Q: The target is a PaREP1 family protein from the TACK group, possibly a single domain of it: MGESSKILTASDVLIEEADDLLSKGDITQASEKYYKAAEESIKLLVKILDIKEIMEKVEKDGYWDLGTLDEAVQKISEKVKKSEVFEYWMSAVAILTANLSVDELENEAKEVRKLVRIADEIVNSGMA

The starting design is a 63-residue minibinder: QGLARRQRELLEFEREHPELAAASEEFQRAKEELAELIAEAFREYKRAGKSPEARRRLREALR

Where do the two meet?

A: On a mostly helical target surface. Its hydrophobic residues include Leu66, Phe86, Trp89, Met90, Val93 and Leu96, and its acidic ones include Asp70, Glu87 and Glu108. Target Thr97 leads into a loop at Ala98 and Asn99. All structures and binding changes here are computed predictions, not measurements.

Q: The first trial changes binder glutamine 7 to asparagine and lysine 46 to asparagine. Gln7, in helix 1, rests against target Thr97 and hydrogen-bonds to its backbone; Lys46, in helix 3, forms a salt bridge with target Glu108. Does the pair make the binder less effective?

A: Yes, it is predicted to be far less effective. No reliable pose emerges, and neither mutation can be blamed alone.

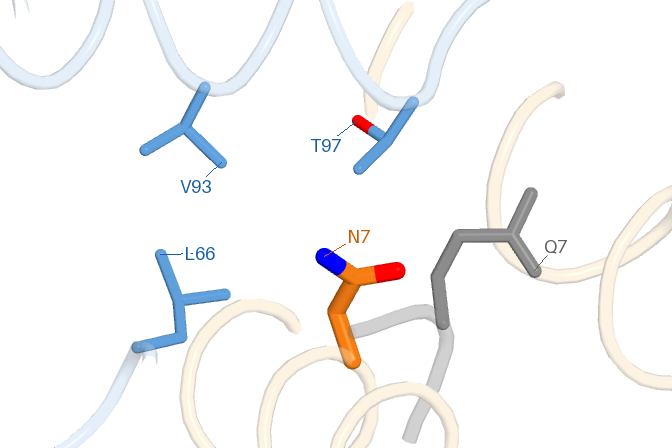
Glutamine 7 to asparagine near target Leu66, Val93 and Thr97, with the old side chain gray, the new one orange and target residues blue. Each close-up shows one of several predicted models, with close polar atoms joined by dashes; the text counts only contacts that most of the models share.

Q: Binder Arg43, in helix 3, pairs with target Glu104. Is binding up, down or flat after changing arginine 43 to tyrosine?

A: Predicted binding is sharply down. The binder's placement becomes uncertain, but losing the salt bridge may matter, since tyrosine has no positive charge.

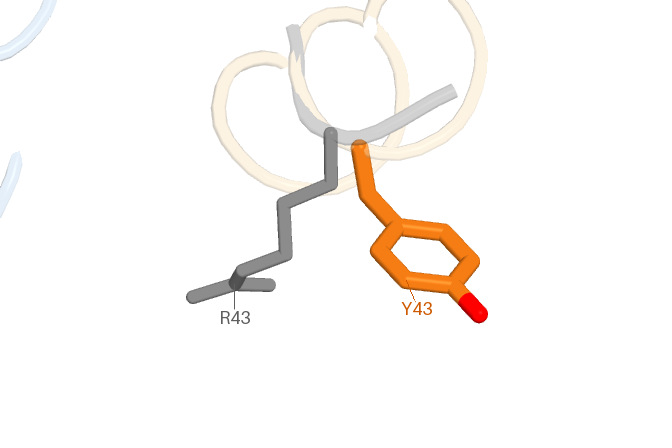
Arginine 43 to tyrosine, with no target residue close enough to draw.

Q: Binder Arg15, in helix 1, has no steady target contact. Does arginine 15 to phenylalanine give a stronger or weaker binder than the running best, still the start?

A: Far weaker in the prediction, with no dependable pose. The contacts do not explain why.

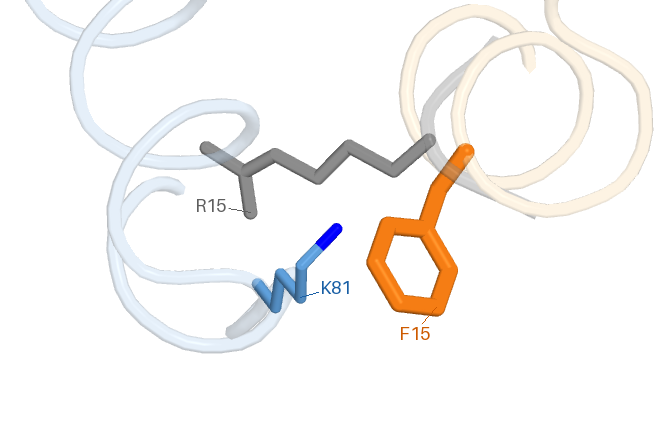
Arginine 15 to phenylalanine, with target Lys81.

Q: Binder Leu62, in helix 4, grazes target Met90. Does leucine 62 to phenylalanine make binding less effective?

A: Yes, the computed loss is large. A bulky ring might fit poorly here, though the pose is too uncertain to tell.

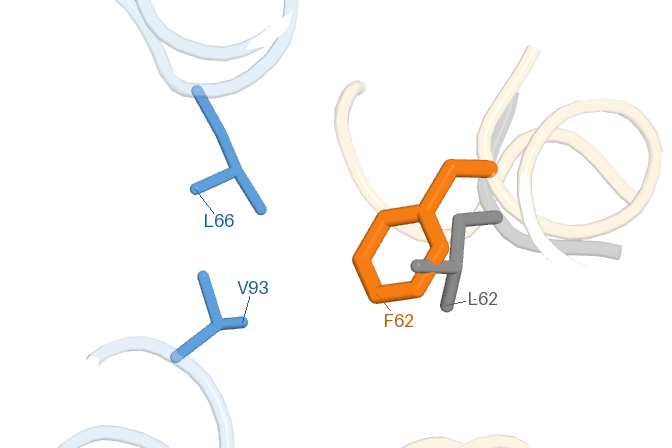
Leucine 62 to phenylalanine, with target Leu66 and Val93.

Q: Arg63, at the binder's tail, makes no lasting target contact. Up, down or flat after arginine 63 to phenylalanine?

A: Far up in the prediction, making this the running best. Phe63 lies against target Leu66, Asp70, Trp89, Met90 and Val93. Binder Tyr45 gains a hydrogen bond to target Glu87, and binder Arg59 a salt bridge to target Asp70, while some packing on target Leu96 and Ala98 is lost. This largely hydrophobic patch plausibly suits a nonpolar residue better than arginine.

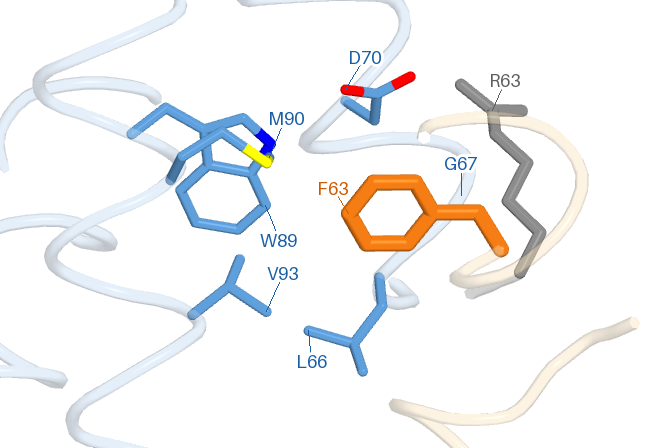
Arginine 63 to phenylalanine, with target Leu66, Asp70, Trp89, Met90 and Val93.

Q: Binder Arg5, in helix 1, brushes target Leu66. Is the arginine 5 to histidine variant stronger or weaker?

A: Neither; it is predicted to be about on par and is not kept. His5 only skims target Asp65 and Leu66, so probably neither side chain contributes much.

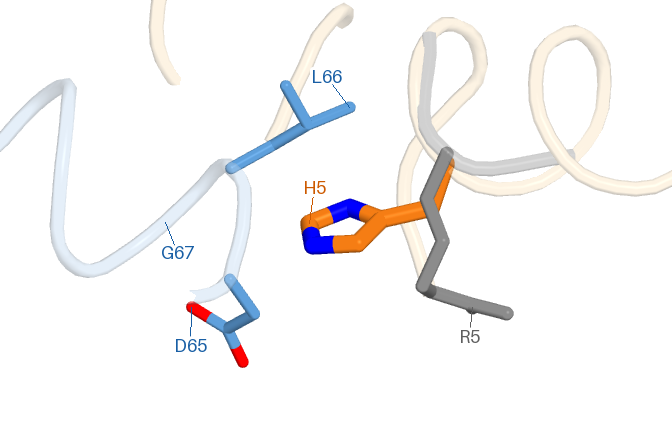
Arginine 5 to histidine, with target Asp65, Leu66 and Gly67.

Q: Binder Arg59, in helix 4, lies against target Asp70, Gln74 and Phe86, pairing its charge with Asp70. Does arginine 59 to leucine render the binder less effective?

A: Yes, far less, as modelled. The pose shifts, and Leu59 meets target Leu66, Asp70 and Val93, while binder Phe42 loses target Met90. Leucine cannot form the salt bridge, which may help position this design.

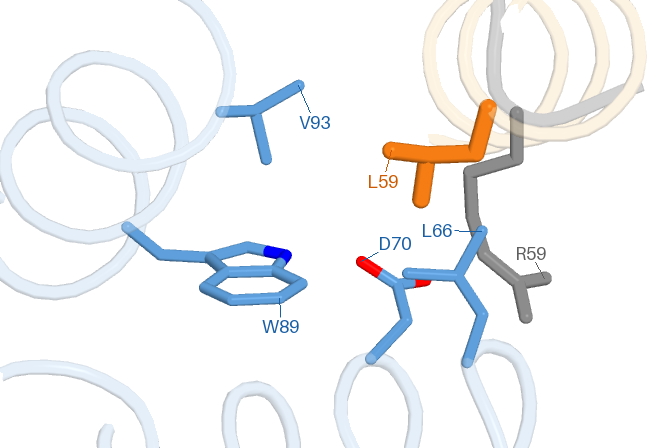
Arginine 59 to leucine, with target Leu66, Asp70, Trp89 and Val93.

Q: And changing that same arginine 59 to tyrosine: up, down or flat?

A: Predicted binding is far down, so Arg59 stays. Tyr59 hydrogen-bonds to target Asp70 and touches Phe86, but binder Tyr45 and Leu58 lose their contacts with that ring. A neutral hydrogen bond seems a poor substitute for the charge pair, and the stiffer side chain may disturb its neighbors.

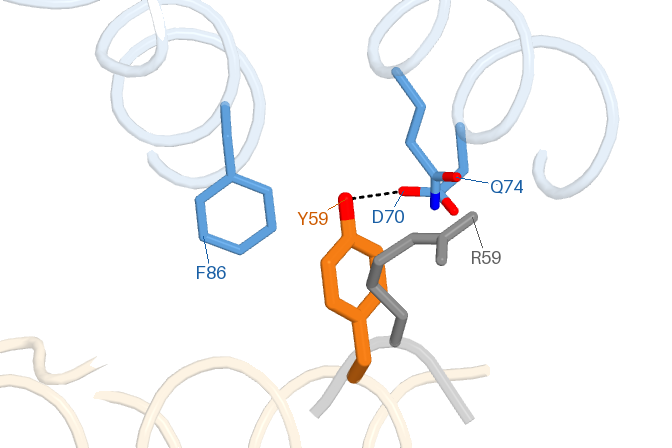
Arginine 59 to tyrosine, with target Asp70, Gln74 and Phe86.

Q: Binder Gln7 touches target Thr97 and bonds to its backbone. Is the glutamine 7 to alanine variant stronger or weaker?

A: Neither, by prediction, and it is set aside. Ala7 still touches target Thr97 without the hydrogen bond, suggesting that bond is dispensable here.

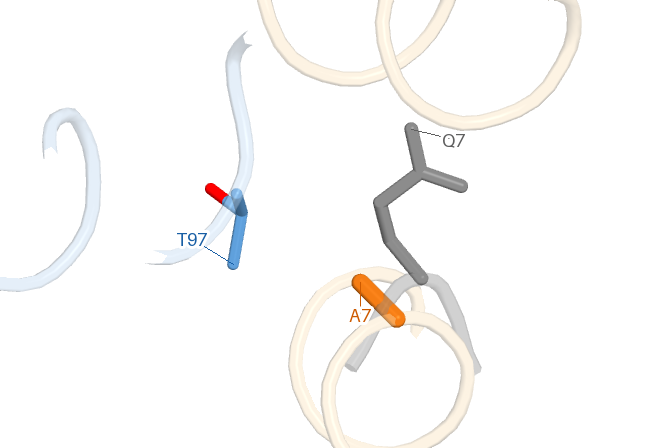
Glutamine 7 to alanine, with target Thr97.

Q: Binder Leu11 in helix 1 and Ile38 in helix 3 both rest on target Thr97. Do leucine 11 to histidine and isoleucine 38 to histidine together make binding less effective?

A: Yes, the predicted drop is large. His11 has no steady contact, while His38 touches target Val93 and Ala98 and hydrogen-bonds to Thr97. Binder Tyr45 loses target Phe86 and Glu87. Polar rings may fit this surface worse than aliphatic side chains, though the two effects cannot be separated.

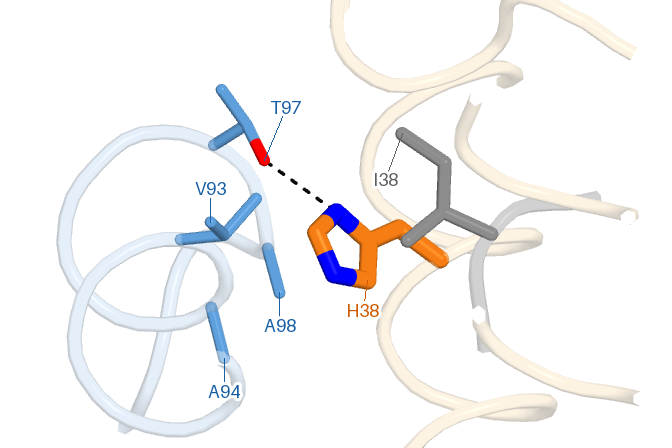
Isoleucine 38 to histidine, with target Val93, Ala94, Thr97 and Ala98.

Q: Binder Arg8, in helix 1, pairs with target Glu39 and touches Leu96; binder Ala35, in helix 3, now has no steady contact. Up, down or flat after arginine 8 to isoleucine with alanine 35 to glycine?

A: Up, as computed, and both mutations join Phe63 in the running best. Ile8 nestles against target Leu66, Leu96 and Thr97, and Gly35 grazes target residues 97 to 99. Binder Leu11 and Ile38 regain target Leu96 and Ala98 respectively, and binder Glu32 hydrogen-bonds to target Asn99. Hydrophobic packing, a closer approach allowed by glycine, or both could be responsible.

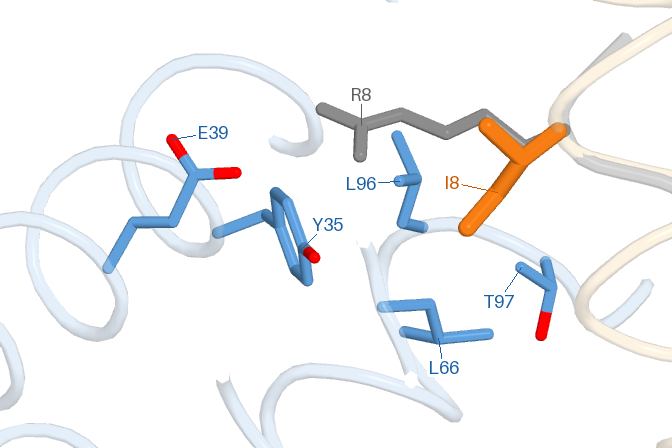
Arginine 8 to isoleucine, with target Tyr35, Glu39, Leu66, Leu96 and Thr97.

Q: Binder Leu20, in helix 2, has no regular target partner. Is the leucine 20 to glutamate variant stronger or weaker?

A: About on par in the prediction, so Leu20 stays. Glu20 also sits outside the interface, which probably explains the tolerance.

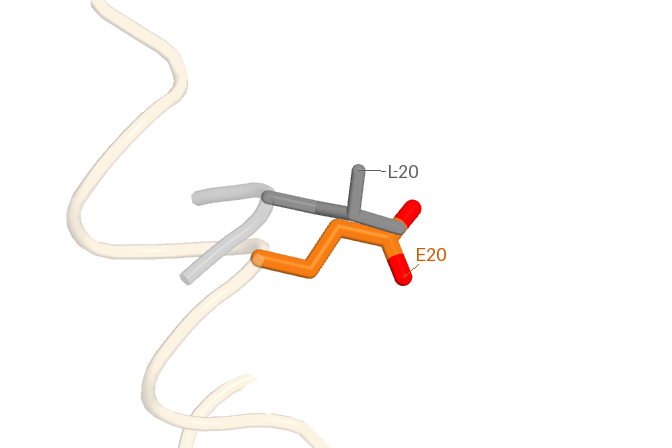
Leucine 20 to glutamate, with no target residue near enough to show.

Q: Binder Lys46 now only brushes target Glu108. Does lysine 46 to alanine make the binder less effective?

A: No, it is expected to be about equally effective, and is not kept. Ala46 makes no steady contact, but there was apparently little to lose.

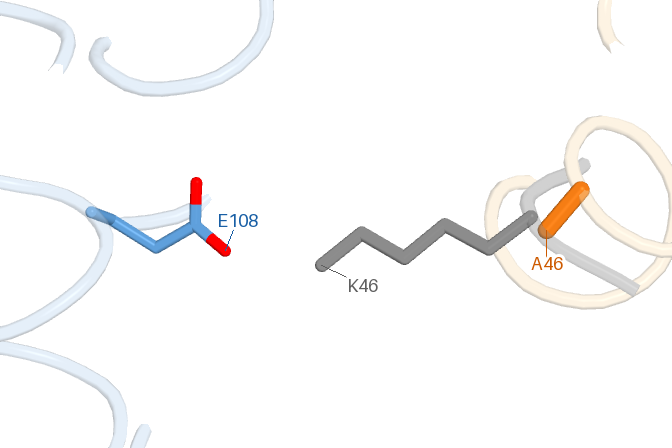
Lysine 46 to alanine, with target Glu108.

Q: Lys50, in a binder loop, forms a salt bridge with target Glu87. Up, down or flat after lysine 50 to arginine?

A: Flat, as modelled, so Lys50 remains. Arg50 makes the same bridge, suggesting either positive side chain serves.

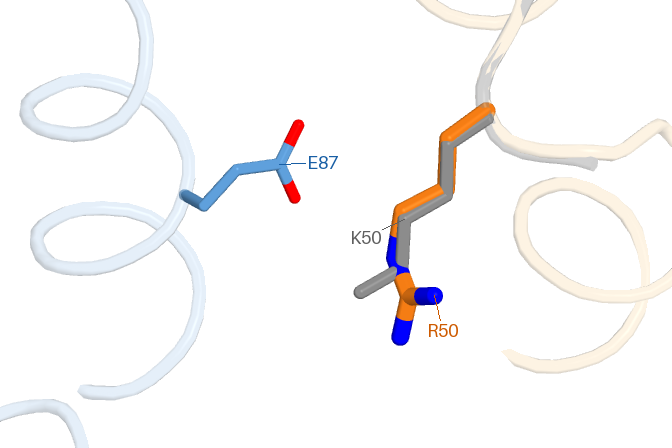
Lysine 50 to arginine, with target Glu87.

Q: Binder Arg5 grazes target Leu66, and binder Phe63 lies on target Leu66, Asp70 and Met90. Is a variant with arginine 5 to glutamate and phenylalanine 63 to alanine stronger or weaker?

A: Neither, by prediction, and the running best stands. Ala63 loses the ring's contacts, while Glu5 settles against target Leu66. One mutation may offset the other, or the ring may matter less with Ile8 and Gly35 present. The earlier gain at position 63 could also owe something to simply removing arginine.

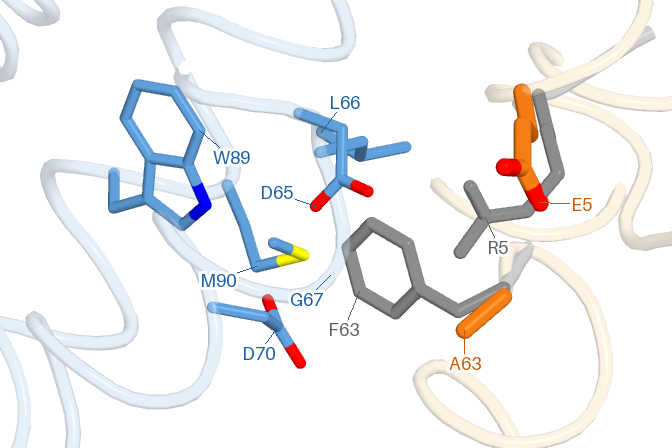
Phenylalanine 63 to alanine and arginine 5 to glutamate, with target Leu66, Asp70, Trp89 and Met90.

Q: Binder Leu62 lightly touches target Met90 and Val93. Does leucine 62 to lysine render binding less effective?

A: No, predicted binding is about the same, and Leu62 stays. Lys62 has no steady target contact and may point its charge toward solvent. Binder Arg59 loses its bridge to target Asp70, so either that bond matters less here or new packing by binder Phe42 and Tyr45 compensates.

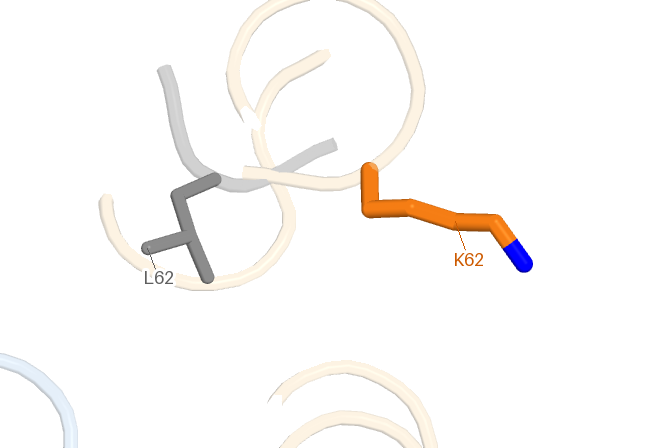
Leucine 62 to lysine, with no target residue within drawing range.

Q: Returning to binder Lys46 and its faint contact with target Glu108: up, down or flat after lysine 46 to glycine?

A: Flat in the prediction, and it is not carried forward. Gly46 has no lasting target contact. As with alanine, this design seems not to need the lysine.

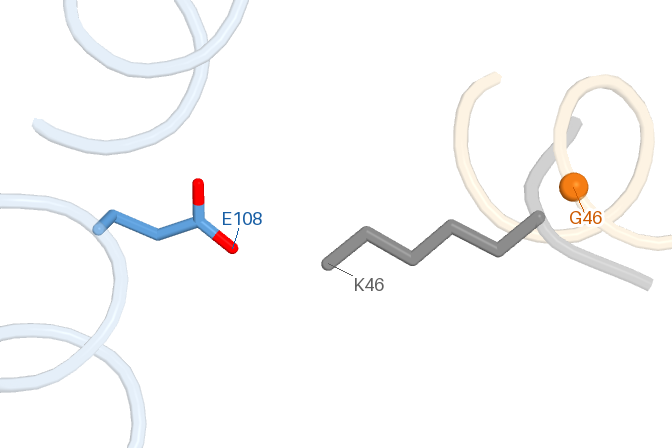
Lysine 46 to glycine, with target Glu108.

Q: Binder Gln7 still rests on target Thr97 and bonds to its backbone. Is the glutamine 7 to lysine variant stronger or weaker than the running best?

A: Stronger, as predicted, and it becomes the running best. Lys7 keeps both contacts and adds a hydrogen bond to target Asn99, while binder Glu32's bonding to that residue is reduced. Since alanine matched glutamine, the benefit plausibly comes from lysine's longer reach to the target loop.

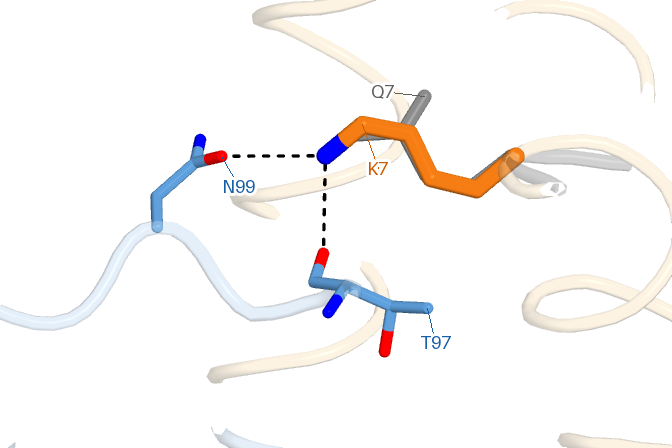
Glutamine 7 to lysine, with target Thr97 and Asn99.

Q: Which design ranks best overall?

A: The one combining glutamine 7 to lysine, arginine 8 to isoleucine, alanine 35 to glycine and arginine 63 to phenylalanine, predicted to bind far better than the start: QGLARRKIELLEFEREHPELAAASEEFQRAKEELGELIAEAFREYKRAGKSPEARRRLREALF

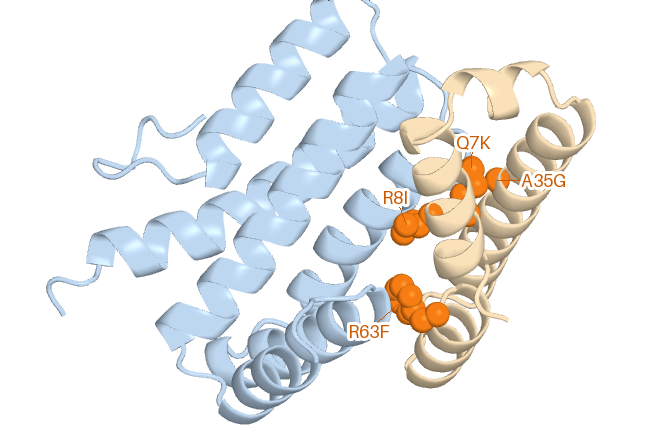
The whole final complex, with the target pale blue, the binder pale orange and side chains that differ from the start as orange spheres.

Q: What does this target want from a binder?

A: The predictions favor nonpolar side chains across its hydrophobic surface. Binder Ile8, Leu11 and Ile38 cover target residues 96 to 98, while binder Phe42, Leu58 and Phe63 gather around target Met90. Ile8 is supported only together with Gly35, and Phe63 is replaceable in one paired change.

They also favor polar partners around that patch: lysine at binder position 7 for target Thr97 and Asn99, arginine at binder position 59 for target Asp70 and Gln74, and binder Tyr45, Lys50 and Arg55 for target Glu87. The roles of binder Phe42, Tyr45, Arg55 and Leu58 rest on modelled contacts alone.

The predictions disfavor leucine or tyrosine at binder position 59 and paired histidines at 11 and 38. In the starting design, they also disfavor the aromatic replacements at 15, 43 and 62 and paired asparagines at 7 and 46. Binder positions 5, 20 and 46 look more permissive in the later designs, where they barely engage the target, if at all.